The site on this target, a catechol 2,3-dioxygenase-like lactoylglutathione lyase family enzyme, poses a problem of mixed chemistry. A helix and its neighbouring loops present small, greasy side chains among acidic groups, with an arginine nearby. A binder has to cover the nonpolar surface while compensating any polar groups it strips of water. The candidate here is a nanobody.

Target sequence: MSRLTLTGVNIGAPDPHALAAFYAALLGWEISREEEHDVYLSPPDGGPRTLSFQREEGFRPPVWPARPGGQQMMMHLEVMVDDLEAAVARAVSLGATVADFQPQDDVRVCLDPAGHPFCLWLGELSA

Starting nanobody: DVQLVESGGGLVQPGGSLRLSCAASESISSWYLMAWYRQGPGEQRELVAVIFRKGKTIYADSVKGRFTISRDNAKNMVYLLMSNLRPEDTAVYYCNRNRNDPWGQGTQVTVSS

This is the structural model for those sequences.
């Protein structure tokens, strides 16, 4: 029998170093490994889940909402926040943009510096 | 195609005040946020203040308590009132809705004794 454990998510980018720096600053995470074409982020508390960024040849920024002929988003990150406007301001200060289409009041869809959509959503941590 | 024109910069002594203006080429009332940025000599452009459509304002720590962002939707104007200016506030100031929009020429603020 084999044990399966989800350890992370990899995100394609034209410049994985720049994109990793964005998410490290946004999340307060650390660059734990940096190679020519790959960068890894780890949470500061030593949790097992990582984000990694890989150089993607022929990268096309996603178009969201989806349109015929456009690159589909496929997957996106969701980041829980306790103050939506403050989190948006922080993301924008780091190089994100706010998407034009916003279907929910307690969520803000942003685009990272590579054009990937991601969501900031209001919630609270139990701990 | 959004055009933004900054004005109101100038030379001012430390402790002085200035009010910057940002004139937009279209209605601003539906814009989710509007922001002021600044860029000092040899530095990266940095966020200074944000005003959201619903009126909340957020400031960089370096200007909190000294600067006030506001907007006038009827005139399509966004303002930055700068008080108690310091030499480190010297920069070209820009307004923008979105980092991907074309940047204007900016307005120079120089704080010098």

Every structure and effect on binding here is a computed best guess, and none has been measured. Numbering is sequential along each chain, with no antibody scheme applied. Each round mutates the parent sequence, meaning the best design so far.

## Round 1: R99S

For the R99S variant, predicted affinity improves greatly. The starting nanobody has no reliable placement on the target, but with serine at this CDR3 position it settles onto the site. Ser99 only grazes the target's Asp100, so its contacts do not explain the gain. More likely the long arginine is an obstacle, even with an acid nearby. R99S enters the parent sequence.

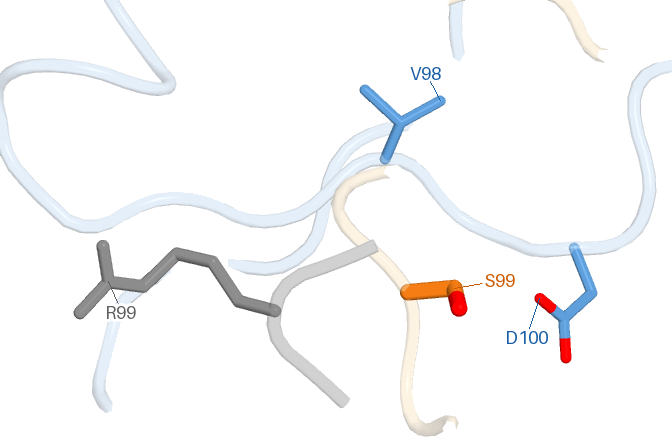
R99S near target Val98 and Asp100, with the old binder laid onto the new pose, the old side chain gray, the new one orange and target residues blue. In every panel, a dashed line is a polar contact in that particular model; only those that persist from model to model count as bonds in the text.

## Round 2: N98H

If we introduce N98H, we see much looser predicted binding. In CDR3, the binder's Asn98 rests against target Val92 and Thr97 and hydrogen-bonds to the backbone of target Ala96 and Val98. Its own main chain also bonds to that of Val98. With histidine, no convincing complex emerges, perhaps because the larger ring cannot put its polar atoms where the amide does. Asn98 stays.

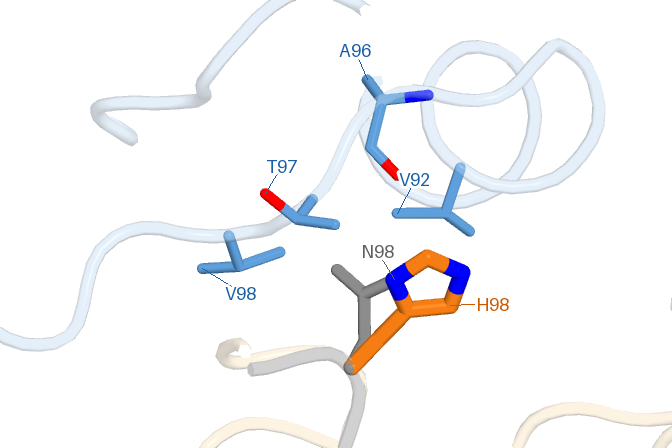
N98H beside target Val92, Ala96, Thr97 and Val98.

## Round 3: N98D

The N98D variant's computed affinity for the target decreases. Aspartate has nearly the shape of asparagine, and it keeps the packing against target Val92 and Thr97 and a hydrogen bond to the Val98 backbone. However, the bond to target Ala96 and the main-chain pairing disappear. A carboxylate cannot donate a hydrogen bond, which suggests that the amide NH2 matters. The parent sequence is unchanged.

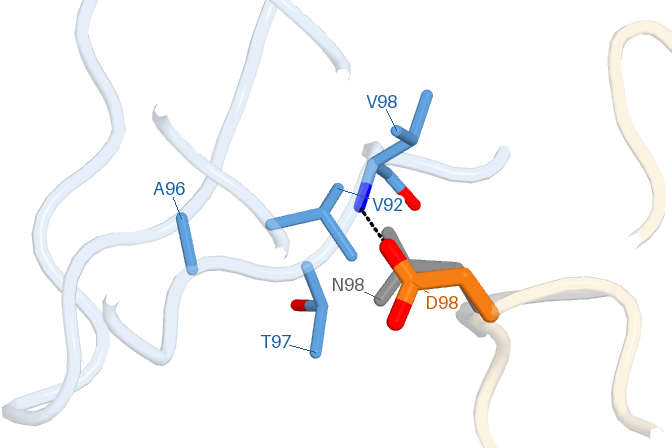
N98D with target Val92 and the loop from Ala96 to Val98.

## Round 4: F52W

Versus the parent sequence, F52W is predicted to bind far worse. The binder's Phe52, in CDR2, lies against Glu85 and Val88 on the target helix. The tryptophan variant cannot be placed with confidence, plausibly because an indole is too broad for the space the phenyl ring occupies. Phe52 is retained.

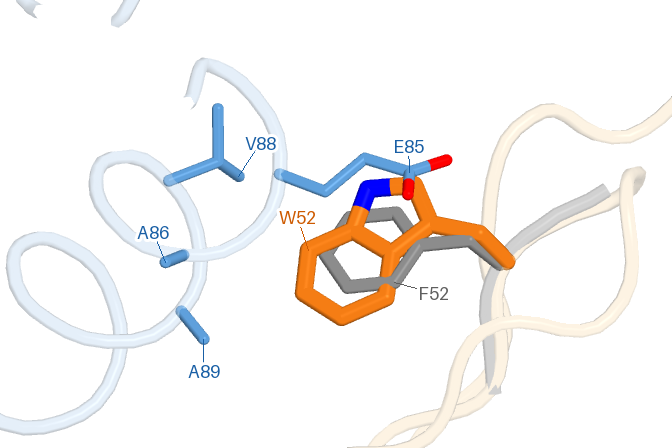
F52W laid onto the parent's pose, by target Glu85, Ala86, Val88 and Ala89.

## Round 5: Y32K

The calculations indicate that Y32K strongly disfavors complex formation. Tyr32, in the binder's CDR1, leans on target Val88 and Arg108, and an aromatic ring suits both a branched hydrocarbon and a flat guanidinium group. Lysine gives up the ring and would bring positive charge toward that arginine. Either could explain why the variant finds no clear binding mode, and it is dropped.

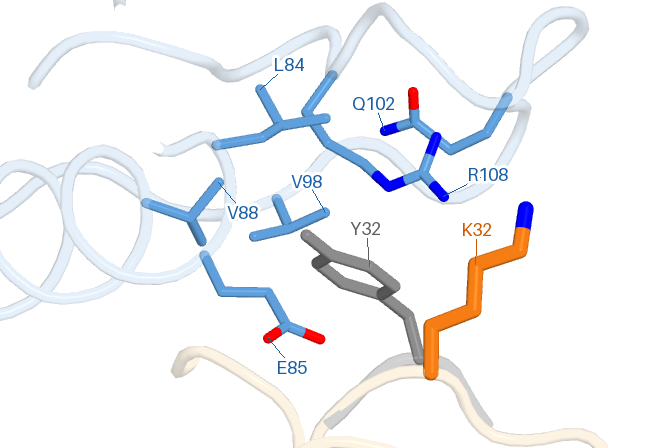
Y32K overlaid on the parent's pose, among target residues including Val88, Gln102 and Arg108.

## Round 6: S99T

Given S99T, predicted binding stays about level. The binder's Ser99 brushes target Asp100, and threonine adds only a glancing contact with target Val98. There seems to be room for a methyl group here but little for it to do, so the parent sequence keeps serine.

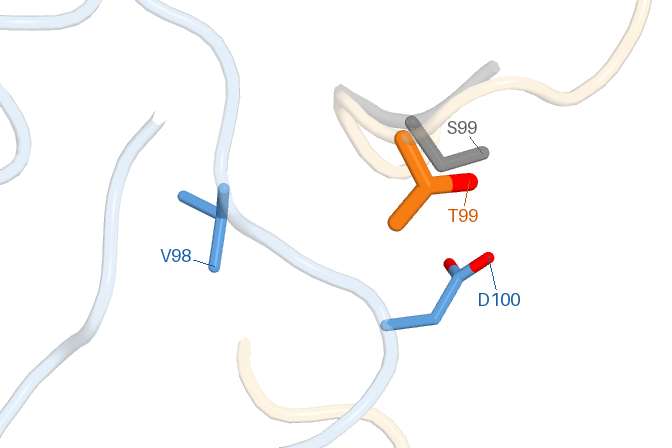
S99T next to target Val98 and Asp100.

## Round 7: Y32M

For the Y32M variant, modelled affinity declines. Methionine still reaches target Arg108 but trades Val88 for Gln102. Elsewhere, the binder's Asn98 loses its main-chain bond to target Val98. The binder's Arg53 also no longer sits near the like charge of target Arg108, but any relief appears insufficient. A flexible chain may seat the nanobody less well than the ring does, and Tyr32 stays.

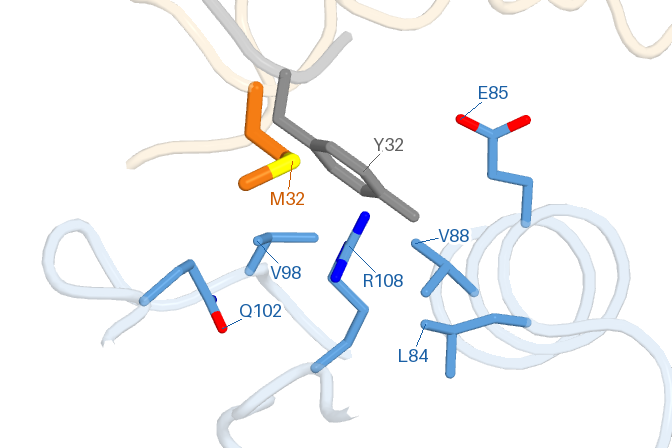
Y32M among target residues including Val88, Val98, Gln102 and Arg108.

## Round 8: K56M

With K56M introduced, we expect much looser binding. The binder's Lys56, in CDR2, forms a salt bridge with target Asp83 and lies along Glu85. Methionine offers similar length without the charge, and the variant has no dependable pose. The charge therefore looks important at this acidic end of the helix, and the mutation is set aside.

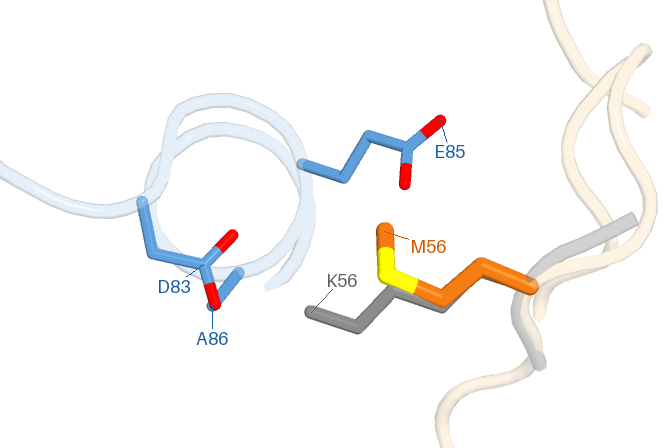
K56M placed on the parent's pose, near target Asp83, Glu85 and Ala86.

## Round 9: F52Y

The F52Y variant's predicted affinity decreases sharply. Only a hydroxyl is added to the ring that covers target Glu85 and Val88, yet the complex is no longer well defined. Together with the tryptophan result, this suggests a snug spot with little tolerance for extra bulk or polarity. The binder keeps Phe52.

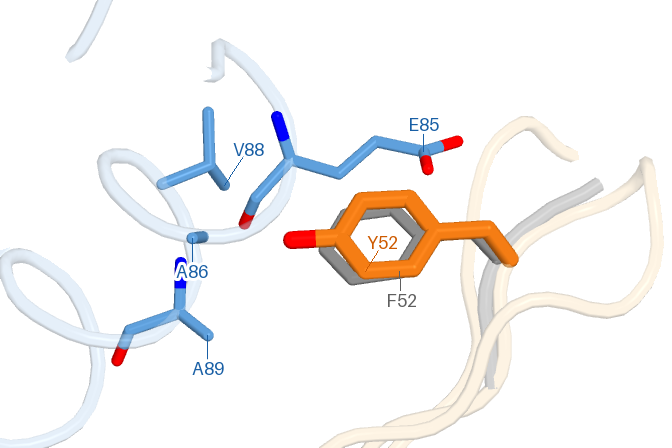
F52Y superimposed on the parent's pose, facing target Glu85, Ala86, Val88 and Ala89.

## Round 10: K56R

Compared with the parent sequence, K56R is predicted to bind better. Arginine preserves lysine's salt bridge to target Asp83 and its packing against Glu85, and it adds a salt bridge to Glu85. The broad guanidinium group can engage both carboxylates, which probably accounts for the gain. K56R is carried forward alongside R99S.

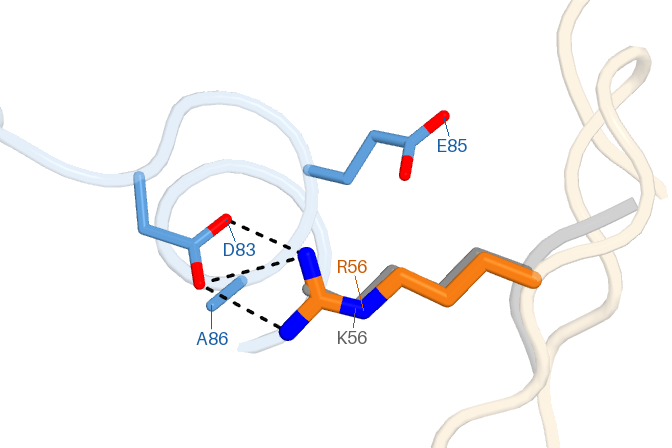
K56R beside target Asp83, Glu85 and Ala86.

## Round 11: N98I

By calculation, N98I heavily disfavors formation of the complex. Isoleucine might cover target Val92 and Thr97, but its side chain cannot replace asparagine's hydrogen bonds to the Ala96 and Val98 backbone. No trustworthy pose results, so greasy contact alone seems inadequate here, though the branched shape may also interfere. The binder's Asn98 remains.

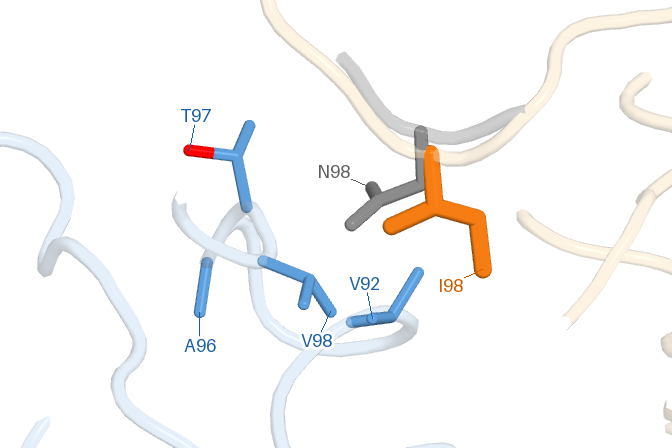
N98I laid onto the parent's pose, with target Val92, Ala96, Thr97 and Val98.

## Round 12: L33M

Modelled binding holds roughly steady with L33M. The binder's Leu33, in CDR1, only skims target Val88 and Val98, whereas methionine makes fuller contact with Val92. Meanwhile the binder's Asn98 loses its packing against target Thr97 and its hydrogen bond to the Val98 backbone. Gain and loss may cancel, and leucine is kept.

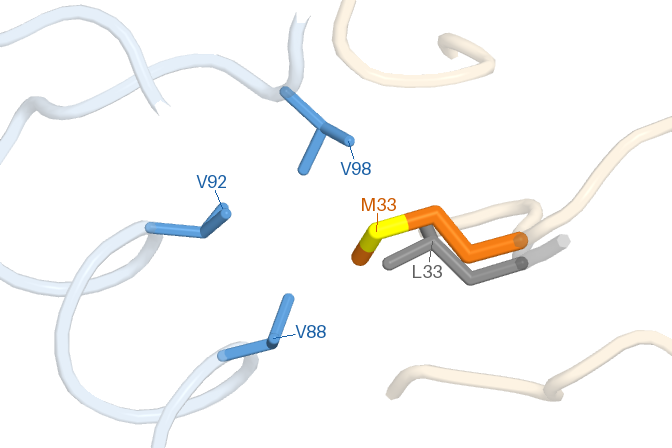
L33M near target Val88, Val92 and Val98.

## Round 13: Y32H

For the Y32H variant, computed affinity falls steeply, and the nanobody has no settled position. Histidine is aromatic, but its smaller, more polar ring may fail to span target Val88 and Arg108 as tyrosine does. Read with the lysine and methionine results, this points to a need for a broad aromatic face. The parent sequence retains Tyr32.

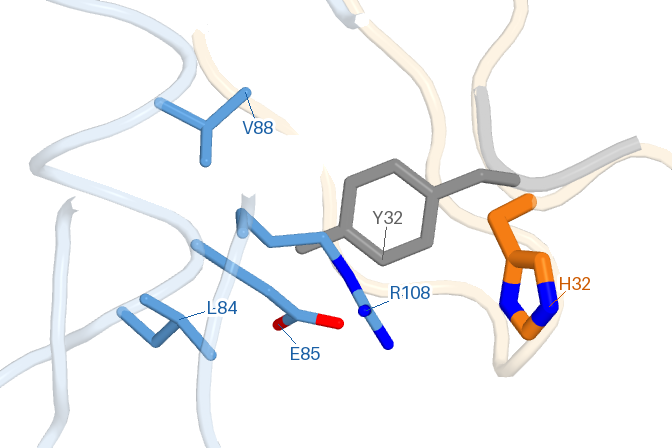
Y32H overlaid on the parent's pose, by target Leu84, Glu85, Val88 and Arg108.

## Round 14: K54S

If we introduce K54S, we see tighter predicted binding. Despite their opposite charges, Lys54 in the binder's CDR2 hardly meets target Glu85, whereas serine hydrogen-bonds to it. A short, well-placed hydroxyl is apparently worth more than a mobile charge that forms no salt bridge. K54S joins the parent sequence.

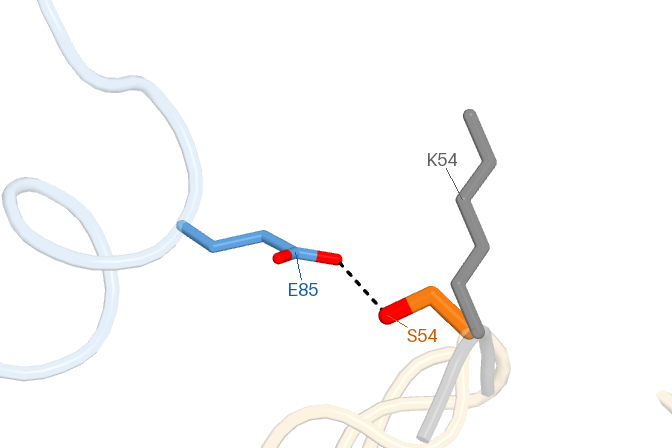
K54S next to target Glu85.

## Round 15: N98D

With K56R and K54S now present, the N98D variant's predicted affinity decreases. Aspartate keeps contact with target Val92 but loses Thr97 and the hydrogen bonds to the Ala96 and Val98 backbone. The binder's framework residue Leu47 also comes away from target Val92. The changes in CDR2 do not seem to make the amide dispensable, so Asn98 stays.

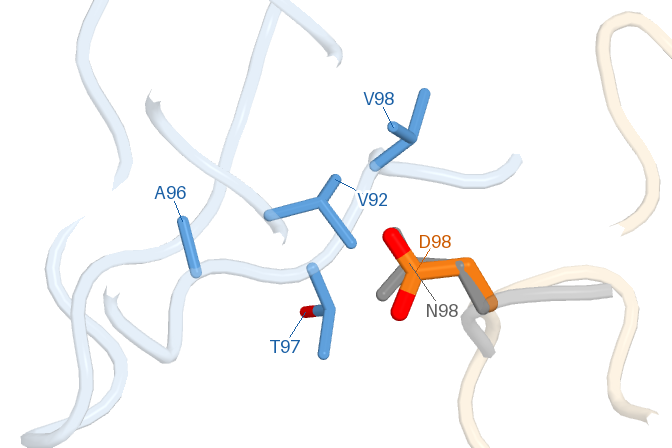
N98D alongside target Val92, Ala96, Thr97 and Val98.

## Round 16: R56P

Against the parent sequence, R56P is expected to bind far worse. Proline cannot reproduce arginine's salt bridges to target Asp83 and Glu85, and its ring may distort CDR2. As with methionine at this position, losing the charge leaves no credible pose. The binder keeps Arg56.

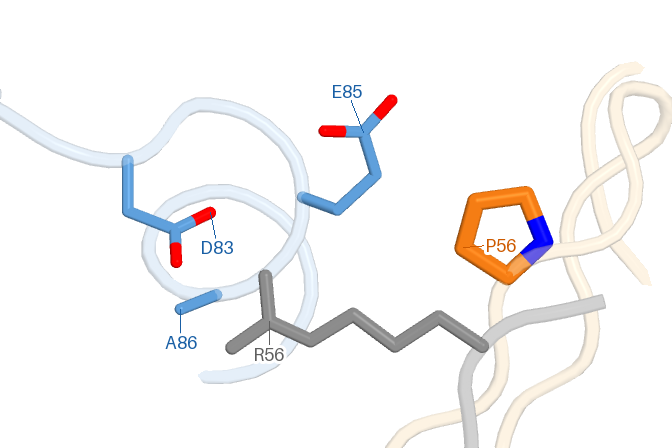
R56P placed on the parent's pose, beside target Asp83, Glu85 and Ala86.

## The resulting design

The best design carries R99S, K56R and K54S. It is predicted to bind far better than the starting nanobody, and its interface is modelled with confidence.

Final sequence: DVQLVESGGGLVQPGGSLRLSCAASESISSWYLMAWYRQGPGEQRELVAVIFRSGRTIYADSVKGRFTISRDNAKNMVYLLMSNLRPEDTAVYYCNRNSNDPWGQGTQVTVSS

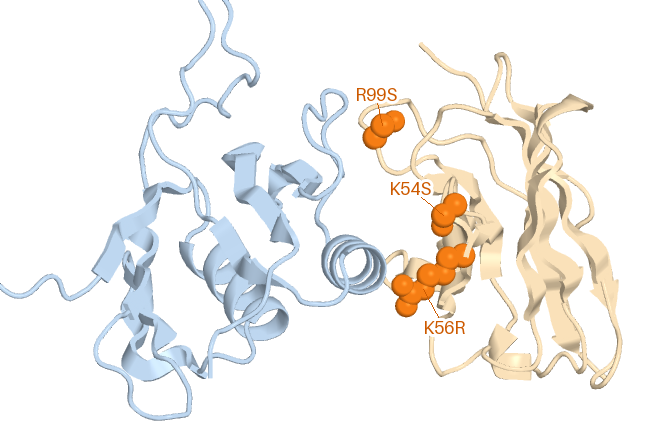
The whole final complex, with the target pale blue, the binder pale orange and the side chains from K54S, K56R and R99S as orange spheres.

## What this target wants

At the acidic end of the target helix, the predictions favor arginine at binder position 56, bridging target Asp83 and Glu85, and serine at 54, hydrogen-bonding to Glu85. Around target Val88 they favor the binder's Phe52 and Tyr32 rings. At the loop beyond the helix they favor the binder's Asn98, whose amide can both donate to and accept from exposed backbone, followed by a small residue such as serine or threonine at 99. Binder position 33 accepts leucine or methionine.

The binder's Leu47 covers target Val92 and Ser93, its Ile58 covers target Ala86 and Ala89, and its Arg53 remains near the like charge of target Arg108. None of these binder positions is varied, so their preferences are unknown.

In the binder, the predictions argue against removing the charge at 56, enlarging the ring at 52, replacing Tyr32 with a flexible chain or a smaller ring, giving up the amide at 98, or leaving arginine at 99. They appear to reward a positive charge near this target's acids only where it is placed to form a salt bridge.